Target, a DUF357 domain-containing protein from Methanoplanus: MNPDSLGNFLEEKIISSRVAAVKGSYAERTALECKNMAESYLCDGRTFSRSGDDVNAAASFTYALGWLDAGRFIGFIEVDEKYFNESGDEIFITPGLDEHLNEKTGRYERMLTSALDSVKSGPDAESPMYKASEEIIRKAEYHLNSGEGFLNRNMTVNALAEYSYGYGWLDCGVRAGIIIILKNRGLFTV

Starting minibinder, 63 residues: MRRPLTAKDFRRERARVLKELLEEGNLEELENAREAPGSPGLTKEDFADYDDLTEEDIERFLR

The site was largely helical. The binder's N-terminal loop lay along target R29, L32, E33 and N36, and its first helix reached target M37 and D44. Its second helix met target N184 to L187, and the following loop touched target Y41, Y63, Y108 and Y167. All structures and binding effects here came from computer modelling, not measurement.

## Variant 1: positions 3 and 29

R3Q + E29R was expected to hurt binding. Binder R3 had only grazed the target, but E29, in the second helix, had packed on target N184 and hydrogen-bonded to the backbone of R185 and G186. A carboxylate can accept bonds from backbone NH groups, whereas arginine cannot. That may explain the loss, although the variant had no reliable pose to inspect.

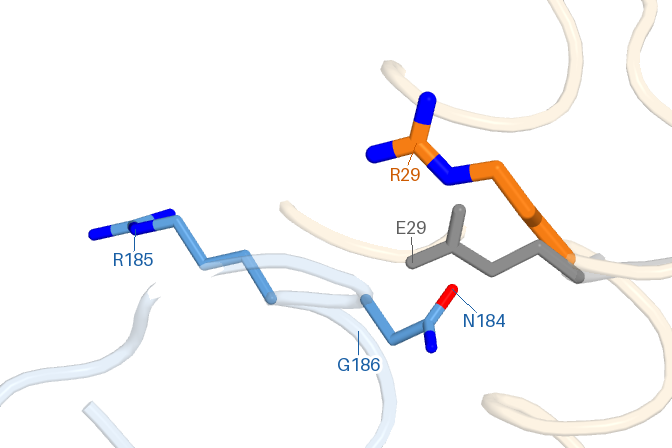
Binder E29R near target N184, R185 and G186, with the old side chain gray, the new one orange and target residues blue. Throughout, dashed lines are the polar contacts of just the one model drawn; some don't hold up in repeat predictions, and the text doesn't count them.

## Variant 2: positions 10 and 14

Computed binding went down with F10W + R14F. In the binder's first helix, F10 had rested on target E33 and M37, while R14 had hydrogen-bonded to the backbone of target G186 and F188. Phenylalanine cannot supply those bonds, and tryptophan needs extra room. With the pose uncertain, either could have mattered.

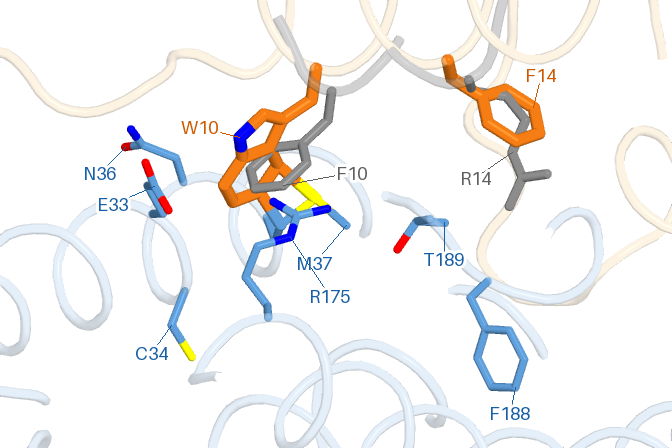
Binder F10W + R14F near target E33, M37, F188 and T189.

## Variant 3: positions 13 and 29

E13D + E29R gave weaker predicted binding and no dependable pose. Binder E13 had merely brushed target V190. A second loss involving E29R strengthened the suspicion that the glutamate's backbone bonds mattered, without isolating them.

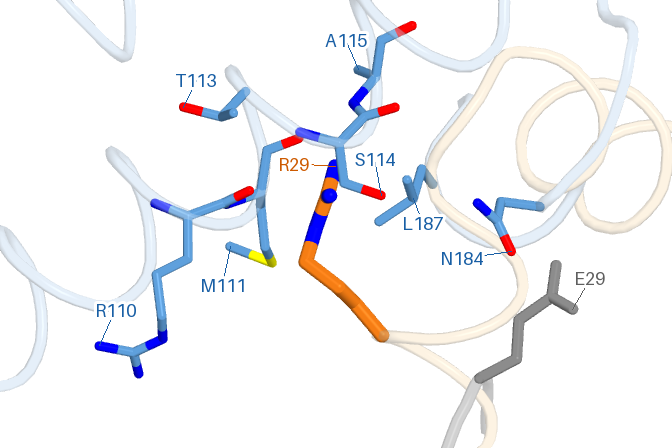
Binder E29R, laid onto the earlier pose, near target R110, M111, N184 and L187.

## Variant 4: positions 10 and 39

With F10R + S39N, computed binding stayed about level, and the starting design was retained. Binder R10 still packed on target M37, perhaps through its aliphatic stem, but no longer on E33. Loop position 39 skimmed target Y41 as before. Elsewhere, binder M1 lost target Y26, and binder E29 lost its bond to target G186.

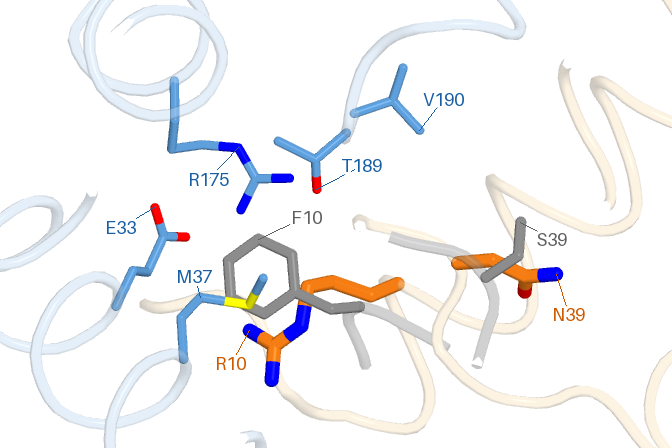
Binder F10R + S39N, with target E33, M37, R175 and T189.

## Variant 5: positions 5 and 17

L5K + V17L was computed to be favorable and became the best design so far. Binder K5 preserved the leucine's backbone hydrogen bonds to target E33 and N36 and its packing on E33 and R175, although it brought a positive charge near R175. Binder L17 lightly touched target R185 as well as G186. These small differences did not clearly explain the gain.

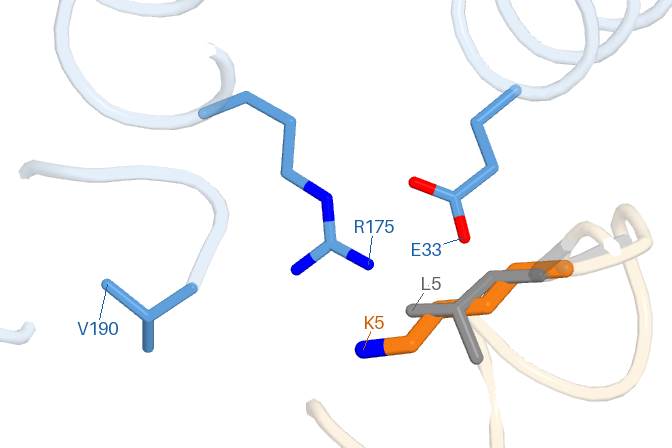
Binder L5K beside target E33, R175 and V190.

## Variant 6: positions 10 and 17

Predicted binding was weaker for F10M + L17H. In the best design so far, binder F10 lay against target M37 and T189, and L17 made only glancing contact. Flexible methionine may have filled the ring's space less well, but an uncertain pose left the cause open.

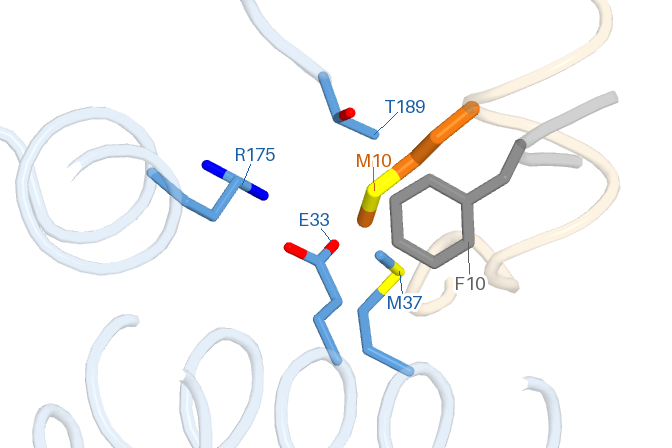
Binder F10M near target E33, M37, R175 and T189.

## Variant 7: positions 20 and 37

E20A + P37A sent computed binding sharply down, with no reliable pose. Binder E20 had scarcely reached target R185. Binder P37 had nestled against target Y63, Y108 and Y167, with a backbone bond to Y41. Proline stacks well on aromatic rings and stiffens loops, so alanine plausibly sacrificed both packing and shape.

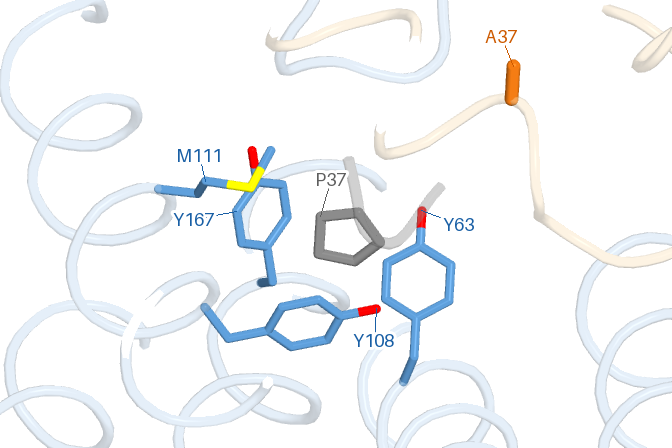
Binder P37A, laid onto the earlier pose, among target Y63, Y108 and Y167.

## Variant 8: positions 20 and 33

E20W + A33E was expected to hurt greatly. Binder A33, in the second helix, had packed against target G186. Such a close approach to glycine probably leaves little room for a charged side chain. However, the pose was unresolved, and the bulky tryptophan could also have contributed.

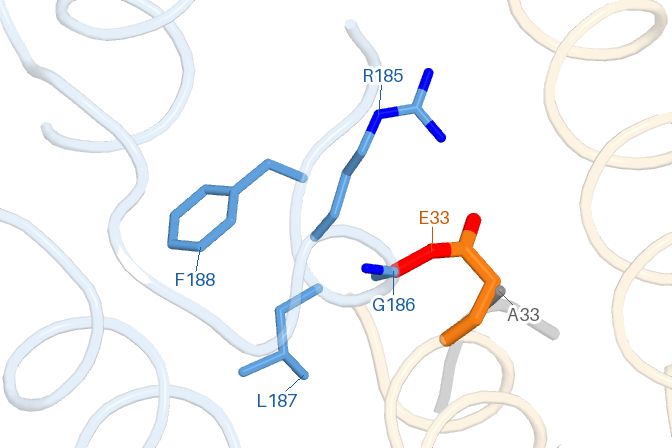
Binder A33E beside target R185, G186, L187 and F188.

## Variant 9: positions 20 and 29

E20K + E29P was computed to be strongly unfavorable and yielded no trustworthy pose. Proline removed the binder carboxylate that had bonded to target R185 and G186, and it could distort the helix. Lysine also put a like charge near target R185. Every replacement of binder E20 had now accompanied a large loss, so its light contact may have understated its role.

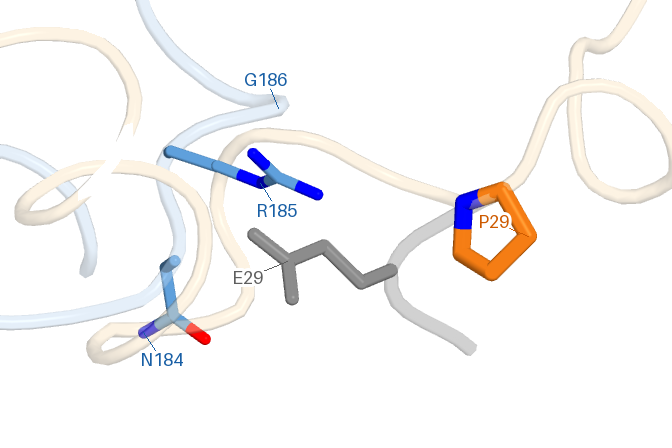
Binder E29P, laid onto the earlier pose, near target N184, R185 and G186.

## Variant 10: positions 29 and 39

Predicted binding was far weaker with E29L + S39W. Leucine suits a helix but cannot reproduce binder E29's side-chain hydrogen bonds. Tryptophan added considerable bulk where binder S39 had just grazed target Y41. No clear pose emerged to separate these possibilities.

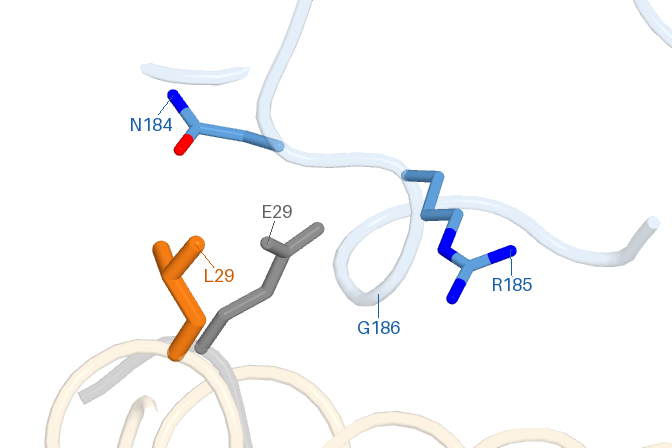
Binder E29L, laid onto the earlier pose, near target N184, R185 and G186.

## Variant 11: positions 5 and 10

K5T + F10H lowered computed binding and left the pose uncertain. Threonine is probably too short to copy binder K5's packing on target E33 and R175. Histidine offered a smaller, more polar ring where binder F10 had met target M37 and T189.

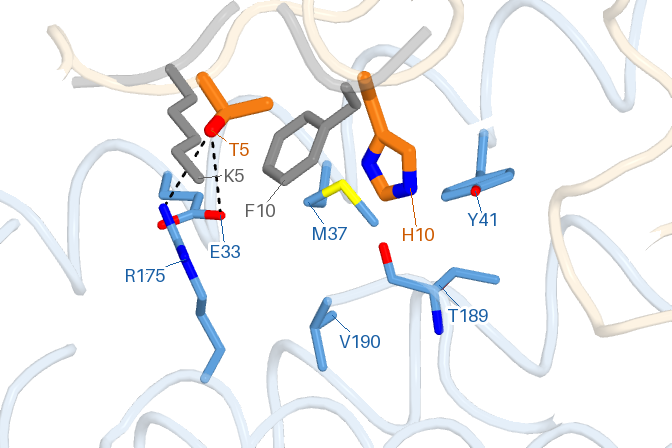
Binder K5T + F10H near target E33, M37, R175 and T189.

## Variant 12: positions 10 and 29

F10A + E29D was expected to hurt. Alanine removed the binder ring that had covered target M37. Aspartate kept binder E29's charge but, being one carbon shorter, may have fallen short of the target backbone at R185 and G186. No dependable pose was available to check either idea.

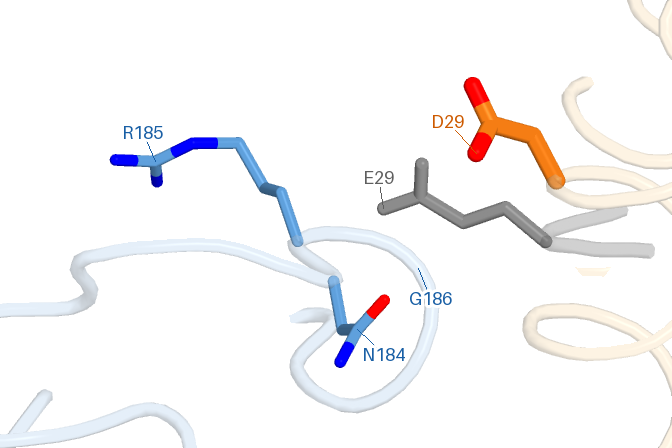
Binder E29D near target N184, R185 and G186.

## Variant 13: positions 40 and 50

With P40L + Y50F, predicted binding was much stronger, and both replacements were carried forward. Binder P40 had only brushed target Y41, whereas L40 packed on Y41, F48, N56 and A59. Binder loop position 50 had no lasting target contact before or after, so leucine filling this largely hydrophobic patch was the likelier cause. Binder F10 also gained packing on target E33, and binder R11 a bond to target S40, while binder E35 lost a backbone bond to target R107.

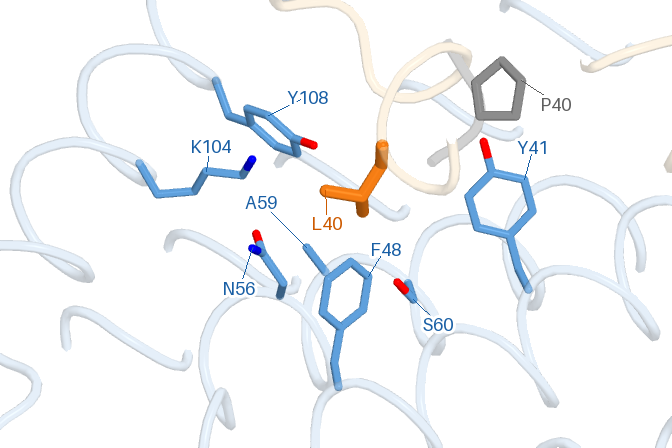
Binder P40L, with the old binder laid onto the new pose, among target Y41, F48, N56, A59 and S60.

## Variant 14: positions 32 and 38

N32D + G38A left predicted binding essentially unchanged and was not kept. Binder D32 packed on target L187 as asparagine had. Binder A38 preserved the backbone bond to target Y41 and added packing on T189, while binder K5 lost a bond to the backbone of target V190. The gain and loss may have offset each other.

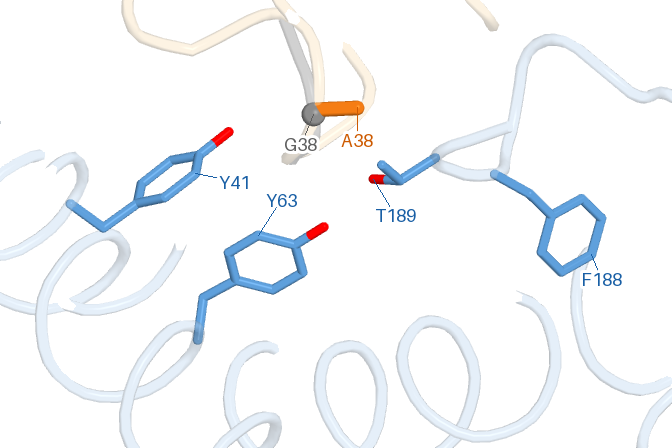
Binder G38A near target Y41, Y63, F188 and T189.

## Variant 15: positions 32 and 60

Computed binding went up with N32L + R60Y, making this the best design so far. Binder N32 had packed only on target L187, but L32 also reached M111 and N184, consistent with a nonpolar side chain suiting the methionine and leucine there. Position 60, in the binder's third helix, had no persistent target contact either way. Binder R11 and E35 gained salt bridges to target D44 and R110, respectively, and binder R63 a backbone bond to target R107, so the benefit could not be assigned to leucine alone.

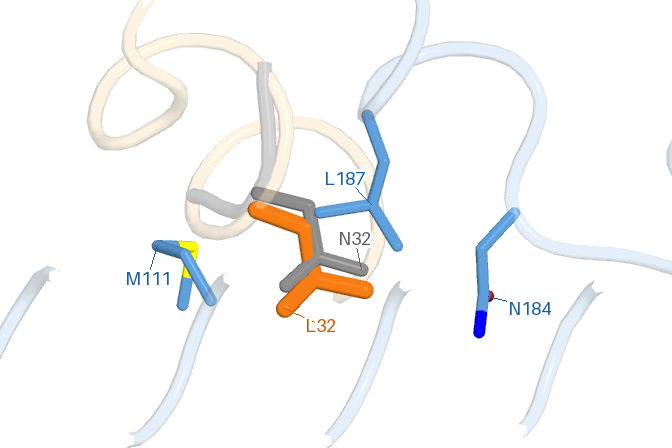
Binder N32L against target M111, N184 and L187.

## Variant 16: positions 7 and 37

A7L + P37F was computed to be unfavorable. Binder A7, in the first helix, had skimmed target N36 and S40, whereas L7 packed on M37, S40 and Y41. Binder F37, however, lost proline's tyrosine contacts and lay on target G186 instead. Binder R14 switched from target G186 to Y41 and Y63, and binder K5 lost target R175 and V190. This rearrangement suggested that phenylalanine fitted proline's niche poorly.

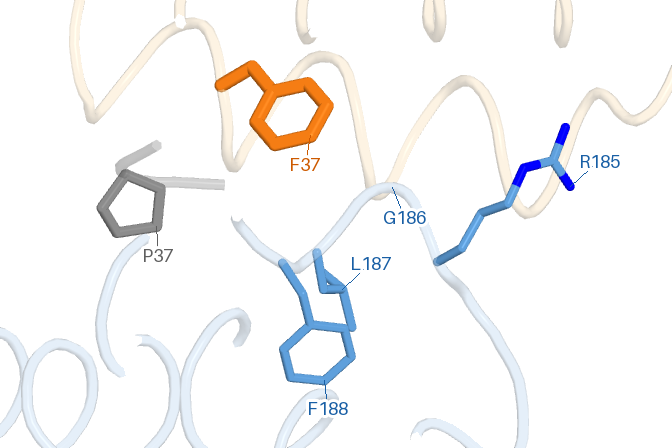
Binder P37F, with the old binder laid onto the new pose, near target R185, G186, L187 and F188.

## The final design

The best design overall was variant 15, carrying L5K + V17L + N32L + P40L + Y50F + R60Y. Its modelled interface was confident, and its predicted binding was much stronger than at the start.

Final sequence: MRRPKTAKDFRRERARLLKELLEEGNLEELELAREAPGSLGLTKEDFADFDDLTEEDIEYFLR

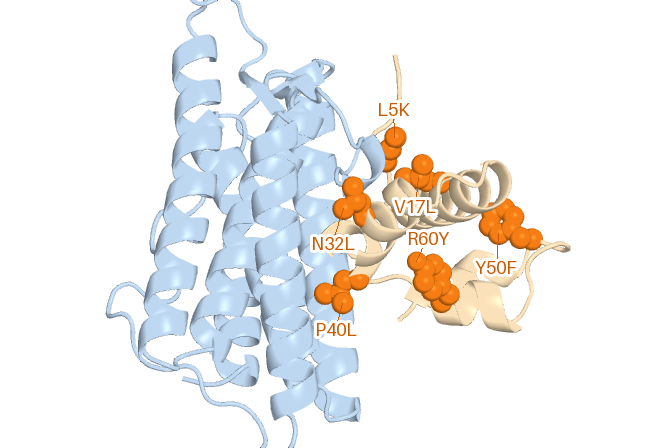
The final complex, with the target pale blue, the binder pale orange and side chains that differ from the start as orange spheres.

The predictions favored leucine at binder position 40, against target Y41, F48, N56, A59 and S60, and at position 32, against target M111 and L187. They also favored keeping binder P37 among the target's tyrosines and a small residue at binder position 33 against target G186.

Polar anchors complemented this packing. Binder E29 and R14 bonded to the target backbone between R185 and F188, while binder R11 and E35 paired with target D44 and R110. Binder position 5 appeared to suit a long side chain such as lysine. At position 10, phenylalanine was retained against target M37, with arginine apparently tolerated.

The predictions argued against replacing binder E29, even with aspartate, against changing P37 or E20, and against placing glutamate at position 33. Because all replacements came in pairs, these preferences remained inferences.